Client: What does a binder face chemically on this DNA-directed RNA polymerase subunit omega from Planctomycetota?

Consultant: A helical surface with greasy side chains lying between an acidic patch and a basic one. A binder must cover the nonpolar part without burying unpaired charges. The structures and outcomes here are all computed, with each effect judged at the predicted interface, and none is measured.

Client: The target is: MNYKSLDTLINQVGGPLRLTTLIISRARQLTKKAEPYIETEIDDPVEIAFAELMQNKIMLNDEEKK

The starting antibody Fv is: VH: QVQLVQSGAEVKKPGASVKVSCKASGYSLSRYFMSWVRQAPGQGLEWMGWIYQRFGLTSYNQKLQGRVTMTTDTSTSTAYMELRSLRSDDTAVYYCARDLNGDFTSLAYWGQGTLVTVSS VL: DIVMTQSPDSLAVSLGERATINCKSSQSLEEDDDFFDDLTWYQQKPGQPPKLLIYWTDDRASGVPDRFSGSGSGTDFTLTISSLQAEDVAVYYCQSFHPPSATFGQGTKLEIK

Numbering runs sequentially along each chain. Binder residues carry VH or VL, and bare numbers belong to the target. What about VL F97->Q, where the CDR-L3 phenylalanine only grazes R28?

Consultant: It is predicted to be neutral. Glutamine rests against R28 with no evident gain, so the start remains the running best.

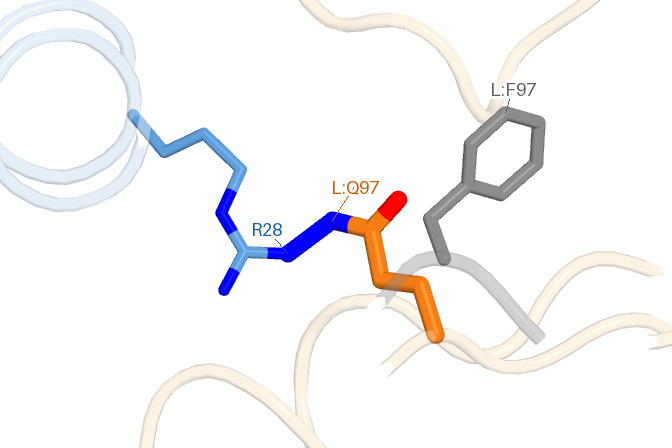
VL F97->Q beside target R28, with the old side chain gray, the new one orange and target residues blue. Here and below, any dashes link polar atoms that lie close in one sampled model; the text follows the consensus of the predictions, so the two can differ.

Client: VH F55, in CDR-H2, lies against M1, V46, E47 and F50. What does F55->Y do?

Consultant: Predicted binding is about unchanged. Tyrosine contacts L6 and F50 and hydrogen-bonds to E47, while VH L57 loses F50. The gains and losses may cancel.

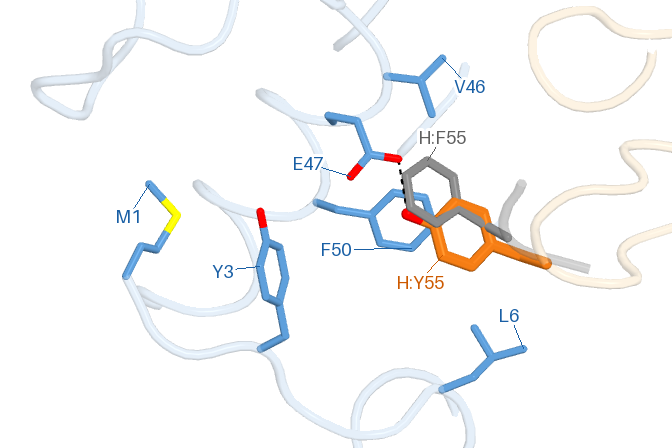
VH F55->Y with target M1, Y3, L6, V46, E47 and F50.

Client: And VH Q53->S? That glutamine has no consistent target contact.

Consultant: The edit is predicted to be harmless, without helping. Serine also stays clear of the target, although a salt bridge appears between VL D38 and K32.

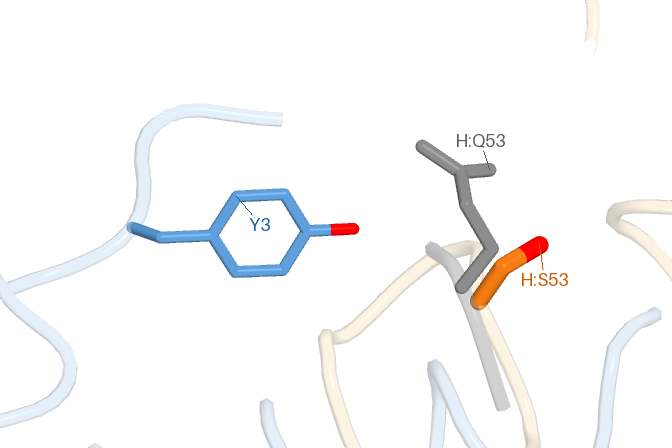
VH Q53->S near target Y3.

Client: What about a bulky ring at the same spot, VH Q53->W?

Consultant: Again, it is predicted to be neutral. Even tryptophan finds no lasting partner, suggesting that this position contributes little. Glutamine stays.

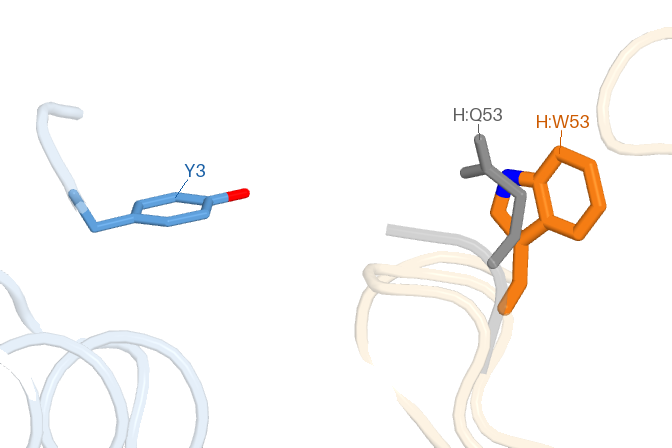
VH Q53->W near target Y3.

Client: VH Y52 hydrogen-bonds to D44 and leans on V46. What if Y52->F removes its hydroxyl?

Consultant: That is predicted to leave binding much as it is. Yet phenylalanine keeps no stable contact, and VH F55 loses E47, so the contacts don't explain the tolerance. Tyrosine is retained.

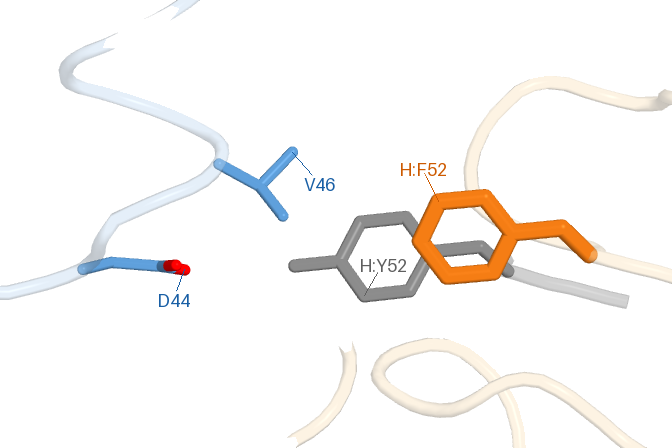
VH Y52->F with target D44 and V46.

Client: How does VH T105->D fare? The threonine is in CDR-H3, with no regular hold on the target.

Consultant: It is predicted to strengthen binding, and this mutant becomes the running best. Aspartate makes no steady contact either. VL D38 gains a salt bridge to K32, but that also appears with VH Q53->S, without benefit. Extra negative charge may suit the basic patch around R28 and K32, though this is only an inference.

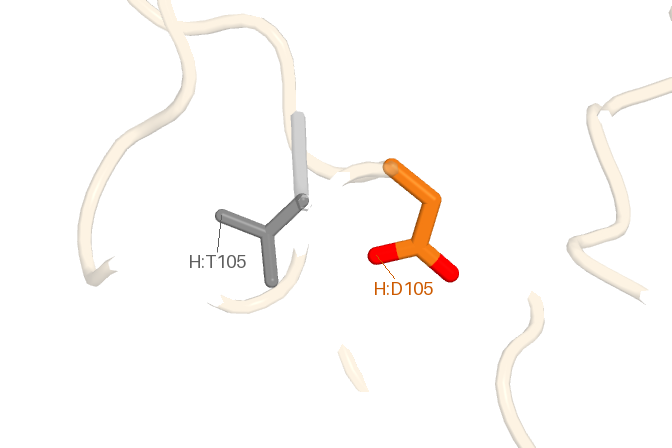
VH T105->D, with no target residue near enough to draw.

Client: On that design, VL P100 in CDR-L3 touches L17 and T21. What happens with P100->S?

Consultant: It is predicted to diminish binding sharply. The mutant has no reliable pose, so its contacts can't be read. Perhaps serine gives up proline's shape while offering too little side chain in return.

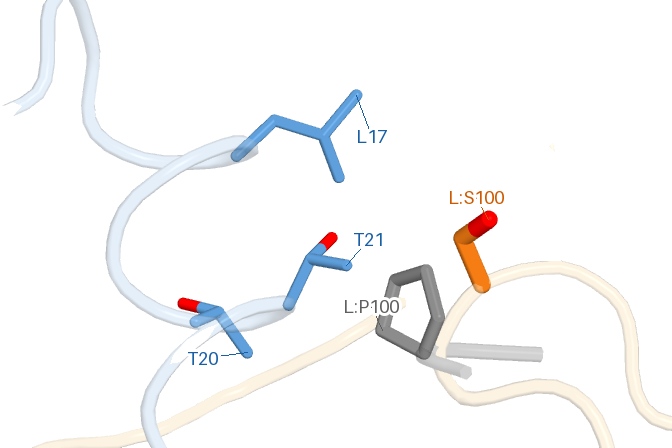
VL P100->S, laid onto the earlier design's pose, with target L17, T20 and T21.

Client: What about VH Y52->F with VH D105 in place? The tyrosine still meets D44 and V46.

Consultant: Here it is predicted to be deleterious. Phenylalanine keeps V46 but cannot hydrogen-bond to D44. VH R31 also loses its salt bridge to D43, and VH F33 loses V46. The hydroxyl may help position its neighbours, but given the earlier neutral result, its value seems to depend on the background.

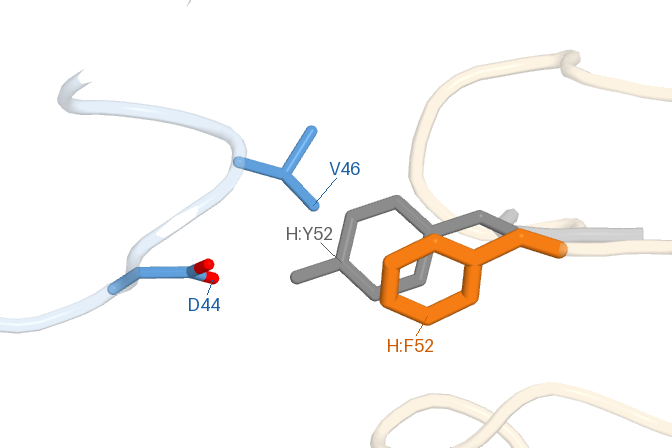
VH Y52->F in the VH D105 background, with target D44 and V46.

Client: In the running best, VH F55 contacts Y3, V46, E47 and F50. What of F55->R?

Consultant: The edit is predicted to boost binding and is carried forward. Arginine forms a salt bridge with E47 while still lying against F50. Nearby, VH Y52 shifts its hydrogen bond from D44 to E47, and VH R31 pairs with D44. Since tyrosine's hydrogen bond to E47 brings no gain, positive charge probably makes the difference.

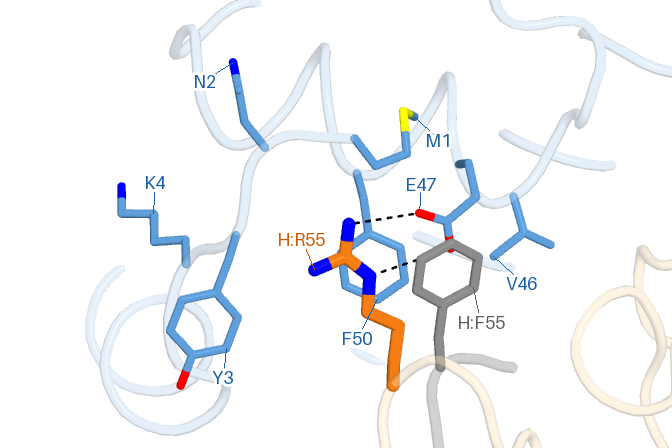
VH F55->R with target residues including Y3, V46, E47 and F50.

Client: VL P100 now sits against T20. What does P100->L bring?

Consultant: This mutant is predicted to bind more strongly and takes over as the running best. Leucine covers L17 as well as T20, plausibly because it reaches further than proline or serine. Elsewhere, VH D103 gains a backbone hydrogen bond with R28, while VL D38 loses its salt bridge to that arginine.

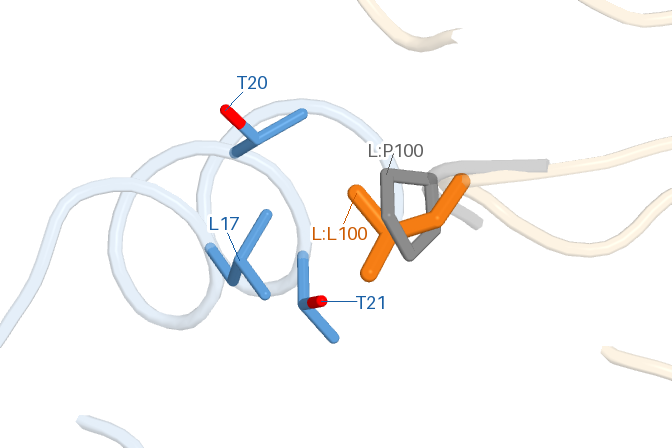
VL P100->L with target L17, T20 and T21.

Client: And VH F104->L? This CDR-H3 residue covers I24 and makes a backbone hydrogen bond with R28.

Consultant: It is predicted to weaken binding, so phenylalanine stays. Leucine keeps both interactions, which leaves the loss unexplained by contacts alone. The broader ring may simply fit over I24 better.

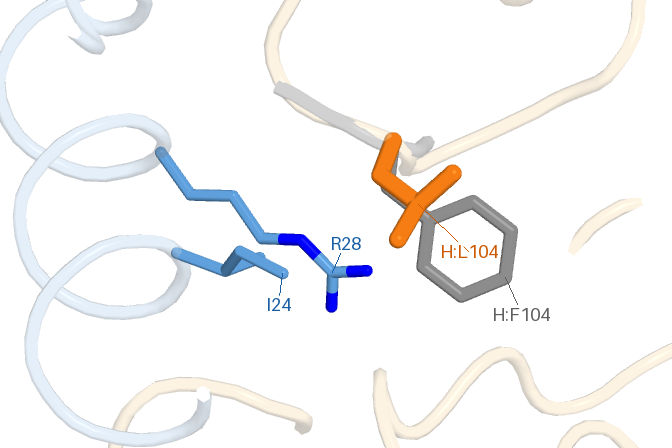
VH F104->L with target I24 and R28.

Client: VH G102 just brushes P45 and V46. How about G102->K?

Consultant: That is predicted to be very harmful. Lysine does form a salt bridge with D44, but VH R54 loses its own, VH R31 no longer lies against D44, and VH N101 leaves T31. The lysine seems to crowd an acid that already has partners. Glycine may also permit a loop shape that lysine resists.

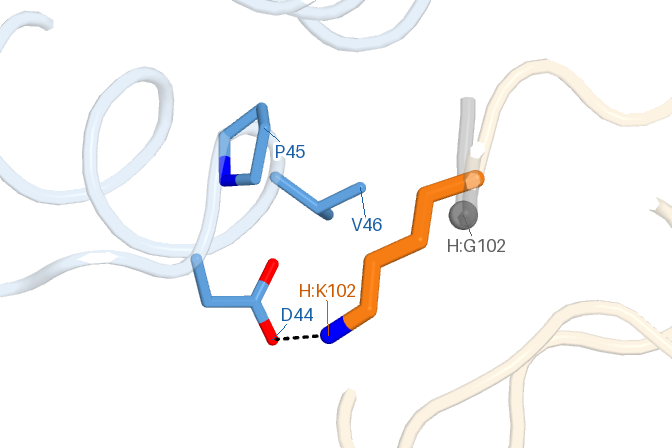
VH G102->K with target D44, P45 and V46.

Client: VH R31, in CDR-H1, rests on D44 and forms a salt bridge with it. What follows from R31->S?

Consultant: Binding is predicted to weaken greatly. Serine scarcely reaches D44, and VH D103 loses its packing against T31. Arginine's length and charge together appear to anchor this side of the site.

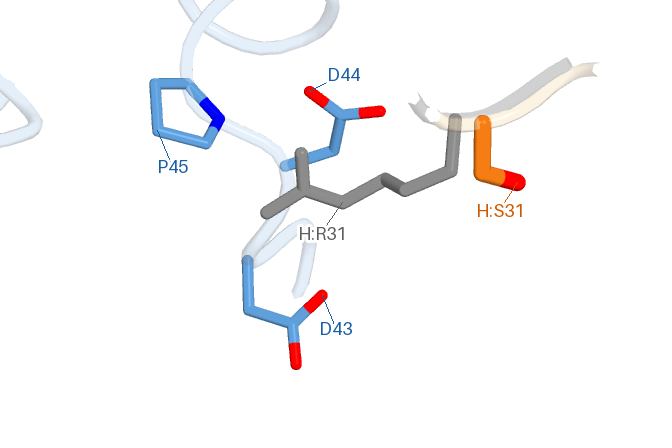
VH R31->S with target D43, D44 and P45.

Client: What about VL P99->L, where the proline nestles against T21 and I24?

Consultant: It is predicted to be strongly deleterious. Leucine has no lasting contact, VH W50 loses T20, and VH R31 moves from D44 to D43. New salt bridges from VH D105 and VL D38 to R28 don't compensate. Proline probably holds CDR-L3 in a shape that fits the helix.

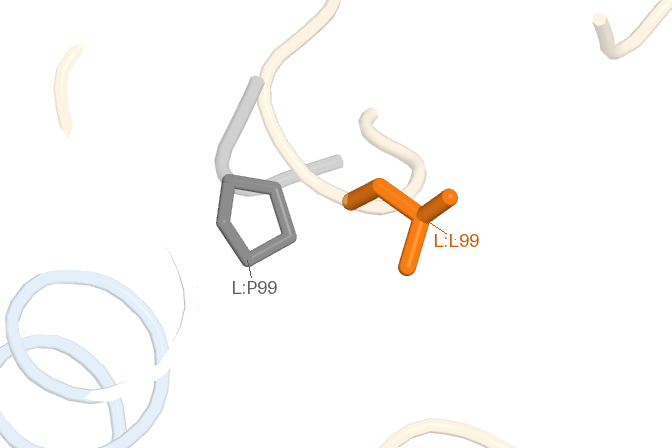
VL P99->L, with the old binder laid onto the new pose and no target residue near enough to draw.

Client: VL D38, in CDR-L1, has a salt bridge to K32. What does D38->P do?

Consultant: It is predicted to be neutral and isn't kept. Proline settles against R28, and VL W56 shifts from T31 to R28. Either the salt bridge is worth little or the new packing offsets its loss.

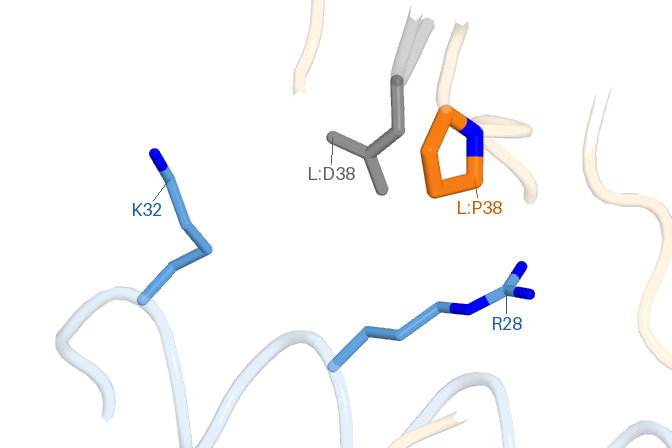
VL D38->P with target R28 and K32.

Client: And VL L100->N, replacing the leucine that covers L17 and T20?

Consultant: The swap is predicted to be harmless but no better, so leucine remains. Asparagine still touches L17 and hydrogen-bonds to its backbone, as well as to T20 and T21. Polar bonds can apparently substitute for greasy contact here, provided the side chain reaches the helix.

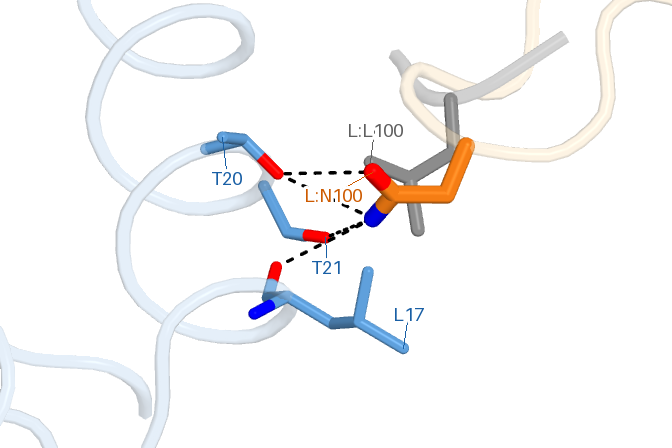
VL L100->N with target L17, T20 and T21.

Client: Which design is best overall?

Consultant: The one carrying VH T105->D, VH F55->R and VL P100->L. It is predicted to bind far more strongly than the start, with moderate confidence in the modelled interface.

Its sequence is: VH: QVQLVQSGAEVKKPGASVKVSCKASGYSLSRYFMSWVRQAPGQGLEWMGWIYQRRGLTSYNQKLQGRVTMTTDTSTSTAYMELRSLRSDDTAVYYCARDLNGDFDSLAYWGQGTLVTVSS VL: DIVMTQSPDSLAVSLGERATINCKSSQSLEEDDDFFDDLTWYQQKPGQPPKLLIYWTDDRASGVPDRFSGSGSGTDFTLTISSLQAEDVAVYYCQSFHPLSATFGQGTKLEIK

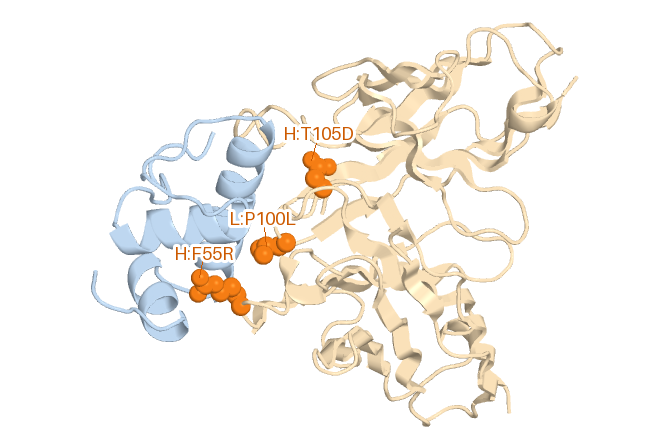
The whole final complex, with the target pale blue, the binder pale orange and side chains that differ from the start as orange spheres.

Client: So what does this target want from a binder?

Consultant: At the acidic patch, the predictions favor arginine at VH 31 for D44 and at VH 55 for E47, with tyrosine at VH 52. Along the helix from L17 to I24, they favor phenylalanine at VH 104, proline at VL 99, and leucine or asparagine at VL 100. Aspartate is preferred over threonine at VH 105, perhaps for its charge. VH F33, W50, R54 and D103 and VL W56 also line the interface, but their importance is untested. VH 53, VL 38 and VL 97 tolerate the edits tried.

The predictions argue against serine at VH 31 or VL 100, leucine at VL 99 or VH 104, and lysine in place of VH G102. An added salt bridge is a poor trade when it displaces existing partners or disturbs the fit.